Antibody design against a Mutator family transposase

An arginine projects from a helix of the Mutator family transposase of Methylobacterium durans, and both chains of the starting antibody Fv meet around it. All structures and binding effects here are computed estimates, untested by experiment.

Target: MTPATRCSRTIEHLSALTTSDVAHRVVQALDELEDAYPDRSDRVIAMEDVLQTFVRSRAGKERKAPFARFVYVTINRRLSVVR

Starting design: VH: DVQLQESGPSLVKPSQTLSLTCSVTGDSIDDGFWSWIRKFPGNRLEYMGYVFDDEIKFYNPSLKSRISITRDTSKNQYYLDLNSVTTEDTATYYCANLFEYYWGQGTLVTVSA VL: DIVLTQSPATLSVTPGNSVSLSCRASQSVFQAVHWYQQKSHESPRLLIKFTSQSVSGIPSRFSGSGSGTDFTLSINSVETEDFGMYFCQQDRRLPYTFGGGTKLEIK

Predicted structure:
């Protein structure tokens, strides 16, 4: 299982939770994804794969939901830093 | 133009709760990472946490369970509550959004018996 | 937590000379370092974002460089309005952290 697939599965799992710490755990999953790719080009590809997977997911399609907005803003911030 | 303004007491007694308000004009707080940051005597800055949504927040573990950050989108305000303060909580408190690079002017809060 | 170590703590300079301020991270923060100036009784003012990106309204004498763990803010031909505190800040990992600051003062 690739780090990108693991990250996407973690975010999907977190989308079903109602605890107040899901934001922290999303951030941790993204940190671990980026740590797996010391090369910048590989990090961009992996992060975009996670973003595209989330866009297509049930949780990601709920664009106005707080969890989806948080994940979109957070991933997009990471992409602007890496790019 | 976006402006952030802190308000609240300048003096708090030990063991009390420090409560501050950040009033935001020129942008909506509905989205974004609306944060509190404090600067201690000696110029050390500490990131305290953010509120992104009523259910989505981050608190610096250094503050343990003493911190609460909440918001009222109808007033375009967000709040800091810091419980059980000691003199070590004396600092200048800033509201901020670090991703948009917004900062308030800061408010000095002194914790003294 | 990621520790940002700034050096020197105080830098005395004659206006017109150039200076460099150092910020070192305890672990890689990629390019996620931002530089702020803070004068007495003012809020922090963003100078450089993402290591080296310019900020609208900031004089071109301010520039940034570095990557990973070592970062530098350069001020070419320091002016009298540049005196004050300078902080680096990382937003790679929560909690976000700040350097201890460099005080730039007139020699």
């Amino acid at each position: 299982m690739t780090p990108a697939t693991r990250c996407s599965r973690t975010i999907e799992h977190l989308s079903a939770l109602t605890t107040s710490d899901v934001a922290h755990r999303v951030v941790q999953a993204l940190d671990e994804l980026e740590d797996a790719y010391p090369d910048r080009s590989d990090r961009v590809i992996a992060m975009e794969d996670v973003l595209q997977t989330f866009v297509r997911s049930r949780a990601g399609k709920e664009r106005k939901a707080p969890f989806a907005r948080f994940v979109y803003v957070t991933i997009n911030r990471r992409l602007s830093v890496v790019r | 133009d976006v402006q952030l303004q802190e308000s609240g007491p300048s003096l708090v007694k030990p063991s009390q709760t420090l409560s501050l308000t950040c009033s935001v004009t020129g942008d909506s707080i509905d989205d974004g990472f609306w944060s509190w940051i404090r600067k201690f005597p000696g110029n050390r800055l500490e990131y305290m946490g953010y509120v992104f949504d009523d259910e989505i927040k981050f608190y610096n573990p250094s503050l343990k369970s003493r911190i609460s950050i909440t918001r009222d989108t109808s007033k375009n305000q967000y709040y800091l509550d810091l419980n059980s303060v000691t003199t070590e909580d004396t600092a200048t408190y800033y509201c901020a959004n670090l991703f948009e690079y917004y900062w308030g002017q800061g408010t000095l809060v002194t914790v003294s018996a | 937590d990621i520790v940002l170590t700034q050096s020197p703590a105080t830098l005395s300079v004659t206006p017109g000379n150039s200076v460099s301020l150092s910020c070192r991270a305890s672990q890689s923060v990629f390019q996620a370092v931002h530089w702020y100036q803070q004068k007495s009784h003012e809020s922090p003012r963003l100078l450089i974002k993402f290591t080296s990106q310019s900020v609208s309204g900031i004089p071109s004498r301010f520039s940034g460089s570095g990557s990973g763990t070592d970062f530098t803010l350069s001020i070419n031909s320091v002016e009298t309005e540049d005196f004050g505190m300078y902080f680096c800040q990382q937003d790679r990992r929560l909690p976000y952290t700040f350097g201890g600051g460099t005080k730039l003062e007139i020699k």

That arginine is Arg77. Target residues have no prefix, while H: and L: mark the antibody's heavy and light chains, each numbered sequentially. Every step is compared with the running best, and edits carry forward only where stated.

Step 1. H:Asp30Tyr, H:Tyr50His and H:Phe99Leu change a backbone hydrogen-bond partner of Arg69, a ring against Phe70 and a ring against Arg77. Predicted affinity is far lower. The variant has no reliable pose, so the cause is unclear.

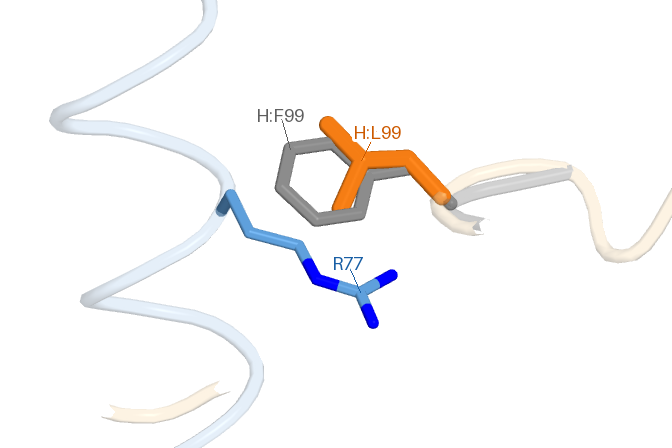
H:Phe99Leu beside Arg77, overlaid on the earlier pose, with the old side chain gray, the new one orange and target residues blue. Throughout, dashed lines are the polar contacts of just the one model drawn; some don't hold up in repeat predictions, and the text doesn't count them.

Step 2. H:Tyr101Asp replaces a tyrosine hydrogen-bonded to Arg77, and L:Gln31Glu a glutamine that grazes Val81. The pair is predicted to be helpful and becomes the running best. H:Asp101 finds no stable partner, but L:Glu31 lies against Arg40 and Val81 and forms a salt bridge with Arg43. An acid beside two arginines plausibly outweighs the lost bond.

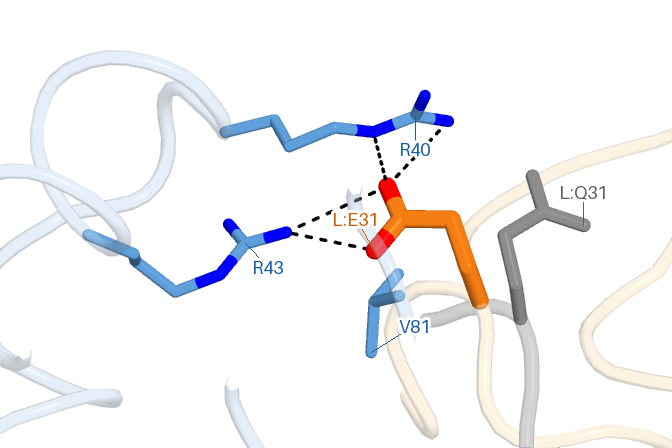
L:Gln31Glu with Arg40, Arg43 and Val81.

Step 3. H:Phe99Gln and L:Phe30Tyr alter the rings resting on Arg77 and on Glu34 and Arg43, respectively. The variant is predicted to bind much more weakly. H:Gln99 still meets Arg77, and L:Tyr30 trades Glu34 for a hydrogen bond to Asp35. L:Gln53 loses its bond to the Val81 backbone, but such modest shifts hardly explain the drop.

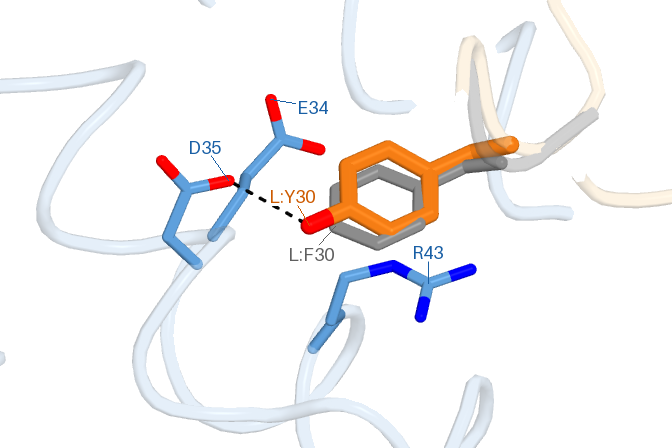
L:Phe30Tyr with Glu34, Asp35 and Arg43.

Step 4. H:Asp101Tyr reverts a residue with no stable contact, and L:Phe50Ser removes a ring lying against Arg77, Ser80 and Val81. Predicted affinity is higher, making this the running best. H:Tyr101 and the H:Phe99 backbone both regain hydrogen bonds to Arg77, while L:Ser50 touches only Val81. Polar partners may serve Arg77 better than the lost ring did.

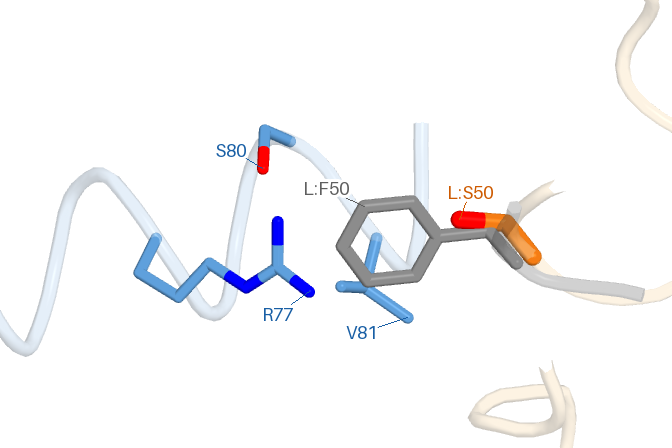
L:Phe50Ser with Arg77, Ser80 and Val81.

Step 5. H:Leu98Asp and H:Phe99Trp change residues that respectively brush and pack against Arg77, while L:Arg92Trp replaces an arginine salt-bridged to Asp31 and Asp35. Together they are predicted to be very harmful. No dependable pose emerges, though tryptophan cannot supply the charge those aspartates pair with.

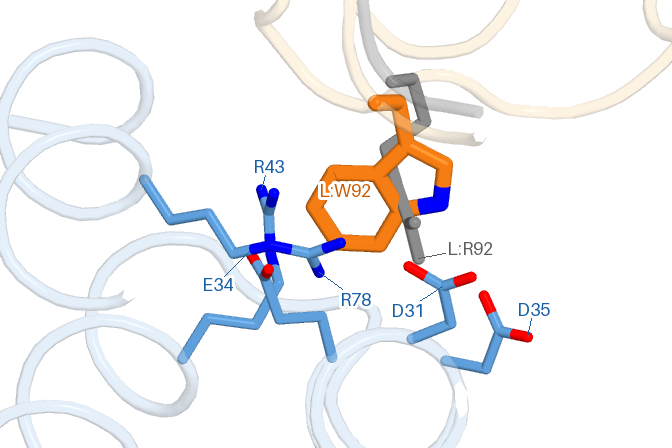
L:Arg92Trp with Asp31, Glu34, Asp35 and Arg78.

Step 6. H:Ile56Phe enlarges a residue on Pro66 and Phe70, H:Phe58Tyr alters one without a lasting contact, and L:Ala32Tyr enlarges one that just reaches Val81. The design is predicted to bind more tightly, and all three carry forward. H:Phe56 now also covers Val22, Ala23 and Phe67. L:Tyr32 hydrogen-bonds to Glu34 and packs against Arg78, Val81 and Val82, while H:Tyr58 still has no partner. The rings at H:56 and L:32 probably fill unused space, although neither is tested alone.

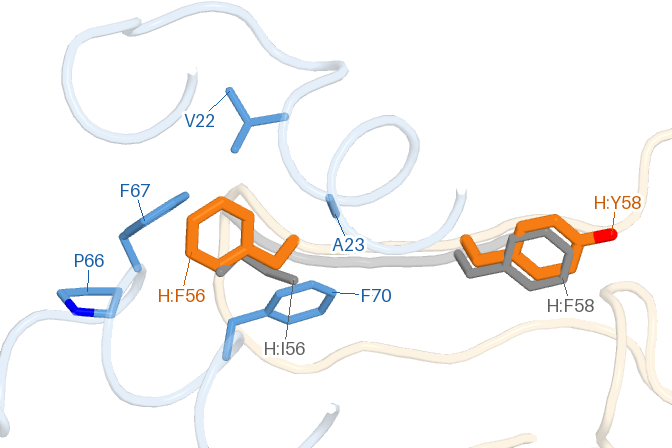
H:Ile56Phe and H:Phe58Tyr with Val22, Ala23, Pro66, Phe67 and Phe70.

Step 7. H:Phe33Ser removes a ring from Phe70 and Val73, and L:Asp91Glu lengthens an acid paired with Arg77. The edits are predicted to be harmless but bring no gain. H:Ser33 loses contact, and L:His34 loses its bond to Arg77. However, L:Glu91 keeps the salt bridge and H:Phe99 reaches Val73, which may compensate.

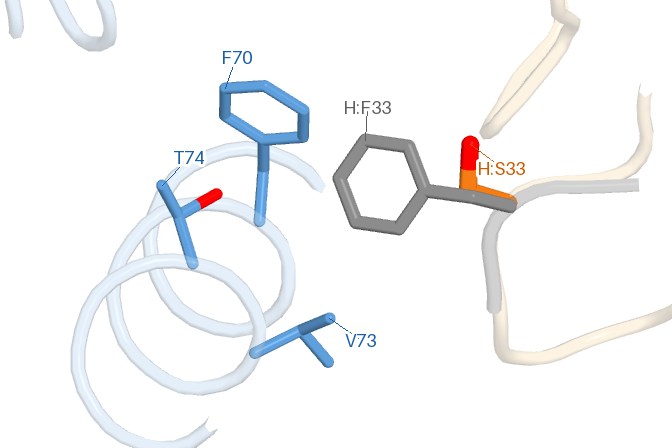
H:Phe33Ser with Phe70, Val73 and Thr74.

Step 8. H:Tyr101Phe deletes the hydroxyl from the tyrosine bonded to Arg77, and L:Phe30Glu replaces the ring on Glu34 and Arg43. This variant is predicted to bind far worse. Its pose is uncertain, but an acid at L:30 could be repelled by Glu34 and Asp35, compounding the missing hydrogen bond.

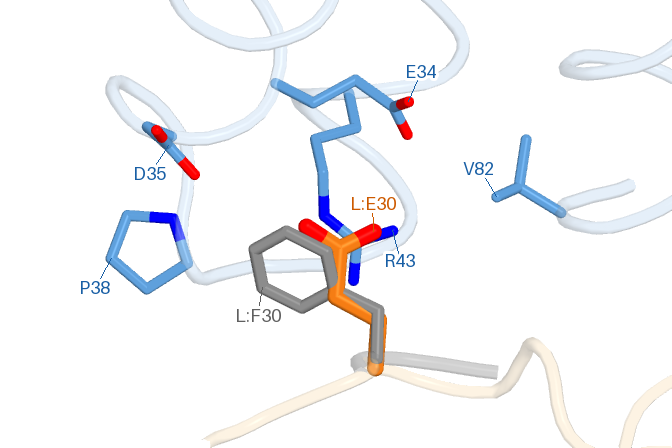
L:Phe30Glu overlaid on the earlier pose, with Glu34, Asp35 and Arg43.

Step 9. H:Phe52Leu shrinks a ring lying across Arg69, Phe70 and Val73, H:Tyr101Asn shortens a partner of Arg77, and L:Phe30Tyr modifies the ring on Glu34 and Arg43. Predicted affinity falls steeply. Without a trustworthy pose, weaker packing at H:52 is only one possible cause.

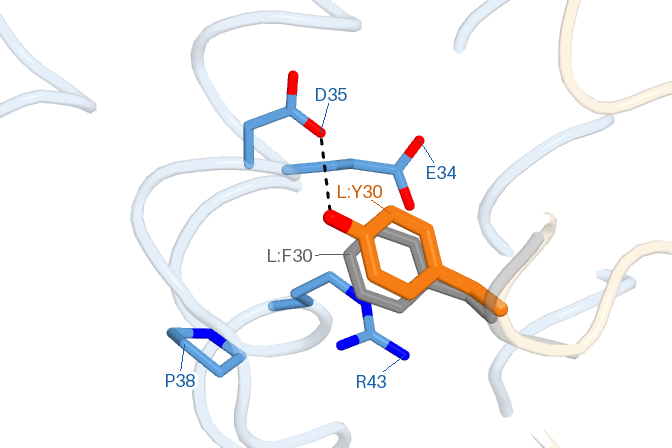
L:Phe30Tyr with Glu34, Asp35, Pro38 and Arg43.

Step 10. H:Glu55Asn changes a residue that skims Ser20, and L:Arg92Trp again replaces the partner of Asp31 and Asp35. The pair is predicted to bind much worse. Neither new residue holds a contact, and L:Phe30 leaves Glu34. Since H:Glu55 touched so little, the lost salt bridges are the likelier cause.

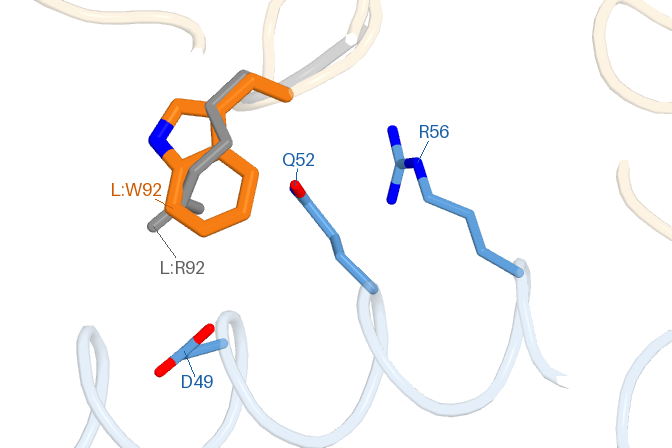
L:Arg92Trp with Asp49, Gln52 and Arg56, the old binder overlaid on the new pose.

Step 11. H:Glu55Arg reverses the charge near Ser20, and L:Phe30Leu swaps the ring on Glu34 and Arg43 for a branched chain. Predicted affinity is essentially unchanged. H:Arg55 only grazes Leu17, and L:Leu30 keeps both contacts, suggesting that H:55 is peripheral and L:30 need not be aromatic.

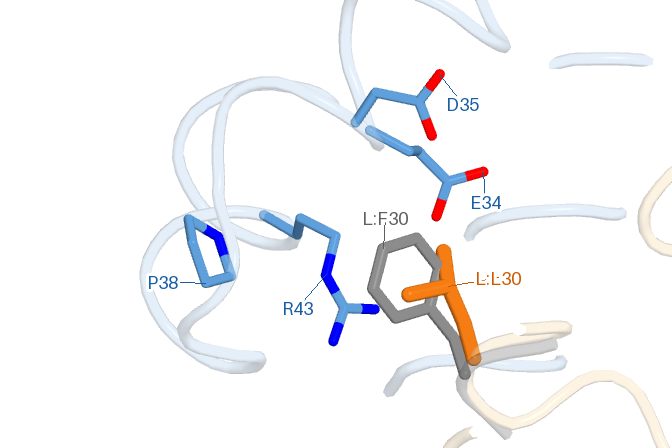
L:Phe30Leu with Glu34, Asp35, Pro38 and Arg43.

Step 12. H:Tyr50Phe takes the hydroxyl off a ring on Phe70, and H:Phe52Leu again shrinks the ring on Arg69, Phe70 and Val73. The combination is predicted to be strongly harmful. H:Phe50 keeps Phe70 and adds Ala23, but H:Leu52 touches only Pro66 and Arg69, and the salt bridge from H:Asp53 to Arg69 breaks. Leucine seems unable to span this helix face as phenylalanine does.

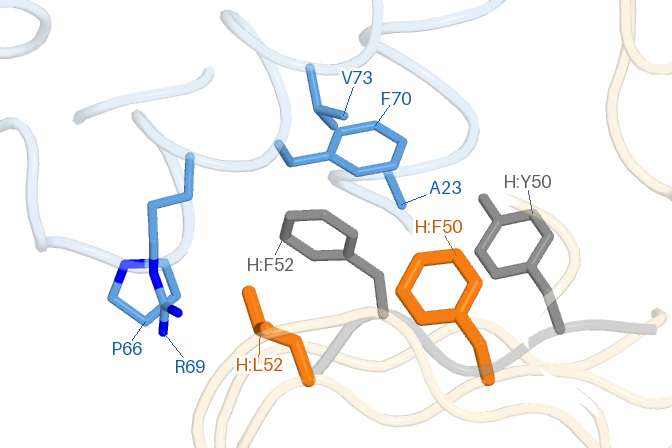
H:Phe52Leu and H:Tyr50Phe with Ala23, Pro66, Arg69, Phe70 and Val73.

Step 13. H:Phe52Tyr adds a hydroxyl to the ring on Arg69, Phe70 and Val73, H:Glu55Asn alters the faint Ser20 contact, and L:Arg92Leu removes the charge facing Asp31 and Asp35. Predicted affinity is much lower. The model cannot place the antibody reliably. Losing the arginine could be enough, so the hydroxyl's effect remains unknown.

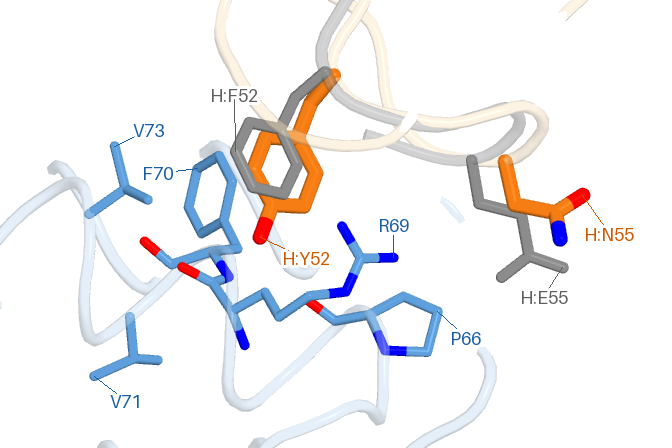
H:Phe52Tyr and H:Glu55Asn overlaid on the earlier pose, with Pro66, Arg69, Phe70 and Val73.

Step 14. H:Asp53Trp replaces an acid paired with Arg69, H:Phe56Glu the ring on the patch around Phe67, and L:Phe30Tyr the ring on Glu34 and Arg43. The result is predicted to bind far more weakly. The pose is unresolved, but giving up a salt bridge while putting a charge on a nonpolar patch is probably costly.

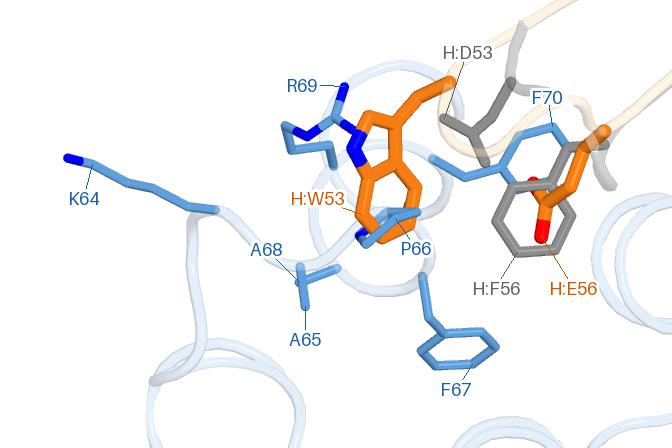
H:Phe56Glu and H:Asp53Trp overlaid on the earlier pose, with Pro66, Phe67, Arg69 and Phe70.

Step 15. H:Phe52Gly strips away the side chain on Arg69, Phe70 and Val73, and L:Arg93Thr replaces an arginine salt-bridged to Asp35. Predicted affinity drops sharply. No convincing pose remains, perhaps because packing and charge pairing are lost together.

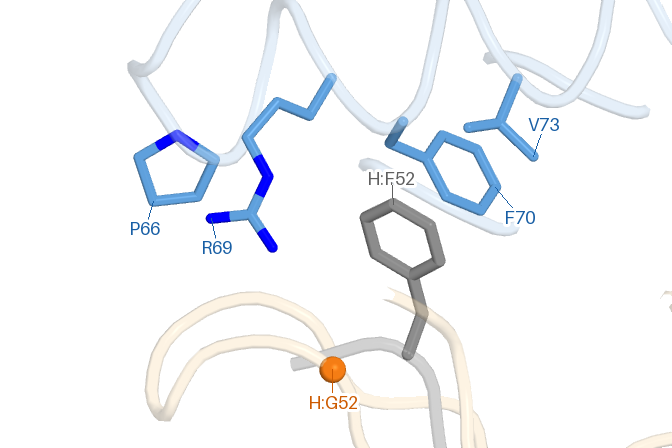
H:Phe52Gly with Pro66, Arg69, Phe70 and Val73.

Step 16. H:Leu98Ile changes a residue that brushes Arg77, L:Asp91Val the acid paired with it, and L:Arg92Gly the partner of Asp31 and Asp35. The set is predicted to be highly harmful. H:Ile98 and L:Val91 hold no contacts, L:Gly92 scarcely reaches Asp31, and H:Phe99 and H:Tyr101 lose their hydrogen bonds to Arg77. Removing the two charges likely unravels this polar network.

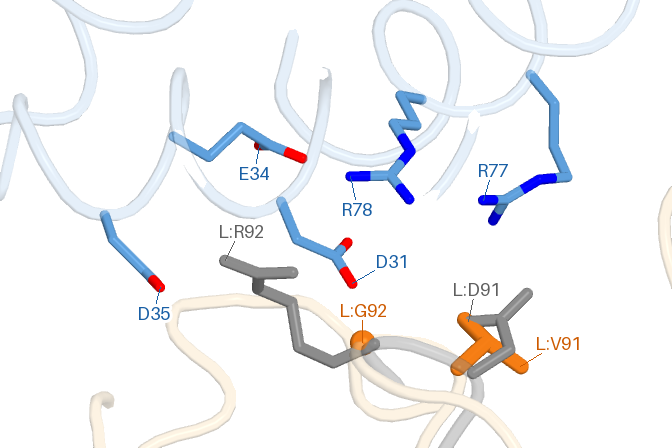
L:Arg92Gly and L:Asp91Val with Asp31, Asp35 and Arg77.

Step 17. H:Phe99Gln and L:Phe30Tyr repeat step 3 on the present running best, changing the rings on Arg77 and on Glu34 and Arg43. Here they are predicted to be harmless, with no clear gain. H:Gln99 keeps its packing and backbone hydrogen bond to Arg77, and L:Tyr30 again bonds to Asp35. Contacts gained since step 3 may cushion the swap, so an edit's effect can depend on its background.

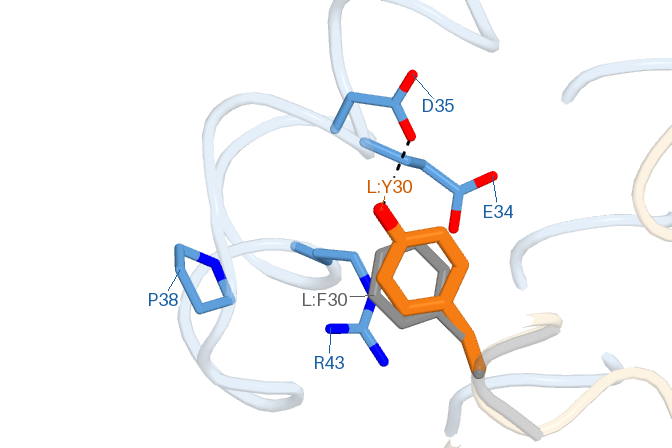
L:Phe30Tyr with Glu34, Asp35, Pro38 and Arg43.

The overall best comes from step 6 and carries H:Ile56Phe, H:Phe58Tyr, L:Gln31Glu, L:Ala32Tyr and L:Phe50Ser. It is predicted to bind far better than the start, with a confidently modeled interface.

Final design: VH: DVQLQESGPSLVKPSQTLSLTCSVTGDSIDDGFWSWIRKFPGNRLEYMGYVFDDEFKYYNPSLKSRISITRDTSKNQYYLDLNSVTTEDTATYYCANLFEYYWGQGTLVTVSA VL: DIVLTQSPATLSVTPGNSVSLSCRASQSVFEYVHWYQQKSHESPRLLIKSTSQSVSGIPSRFSGSGSGTDFTLSINSVETEDFGMYFCQQDRRLPYTFGGGTKLEIK

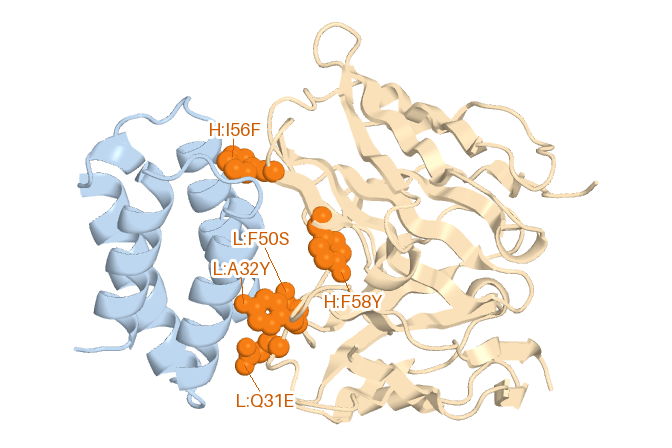
The final complex, target pale blue and binder pale orange, with side chains that differ from the start as orange spheres.

The predictions favor a binder that matches this target's charges and covers its nonpolar patches, though every step combines edits, so single-position preferences are inferences. Arg77 wants an acid at L:91, supported by hydrogen bonds from H:Tyr101, L:His34 and the H:99 backbone. Asp31 and Asp35 want arginines at L:92 and L:93, while Arg43 and Arg69 suit acids at L:31, H:31 and H:53. Phenylalanines at H:52 and H:56 cover the surface around Phe70, and tyrosine at L:32 fits between Glu34 and Val81.

There appears to be latitude at H:33, H:55 and L:50, and L:30 accepts leucine or, in the final background, tyrosine. The predictions argue against acids at H:56 or L:30, and above all against replacing H:Phe52 or L:Arg92, since every variant that does so is predicted to bind far worse.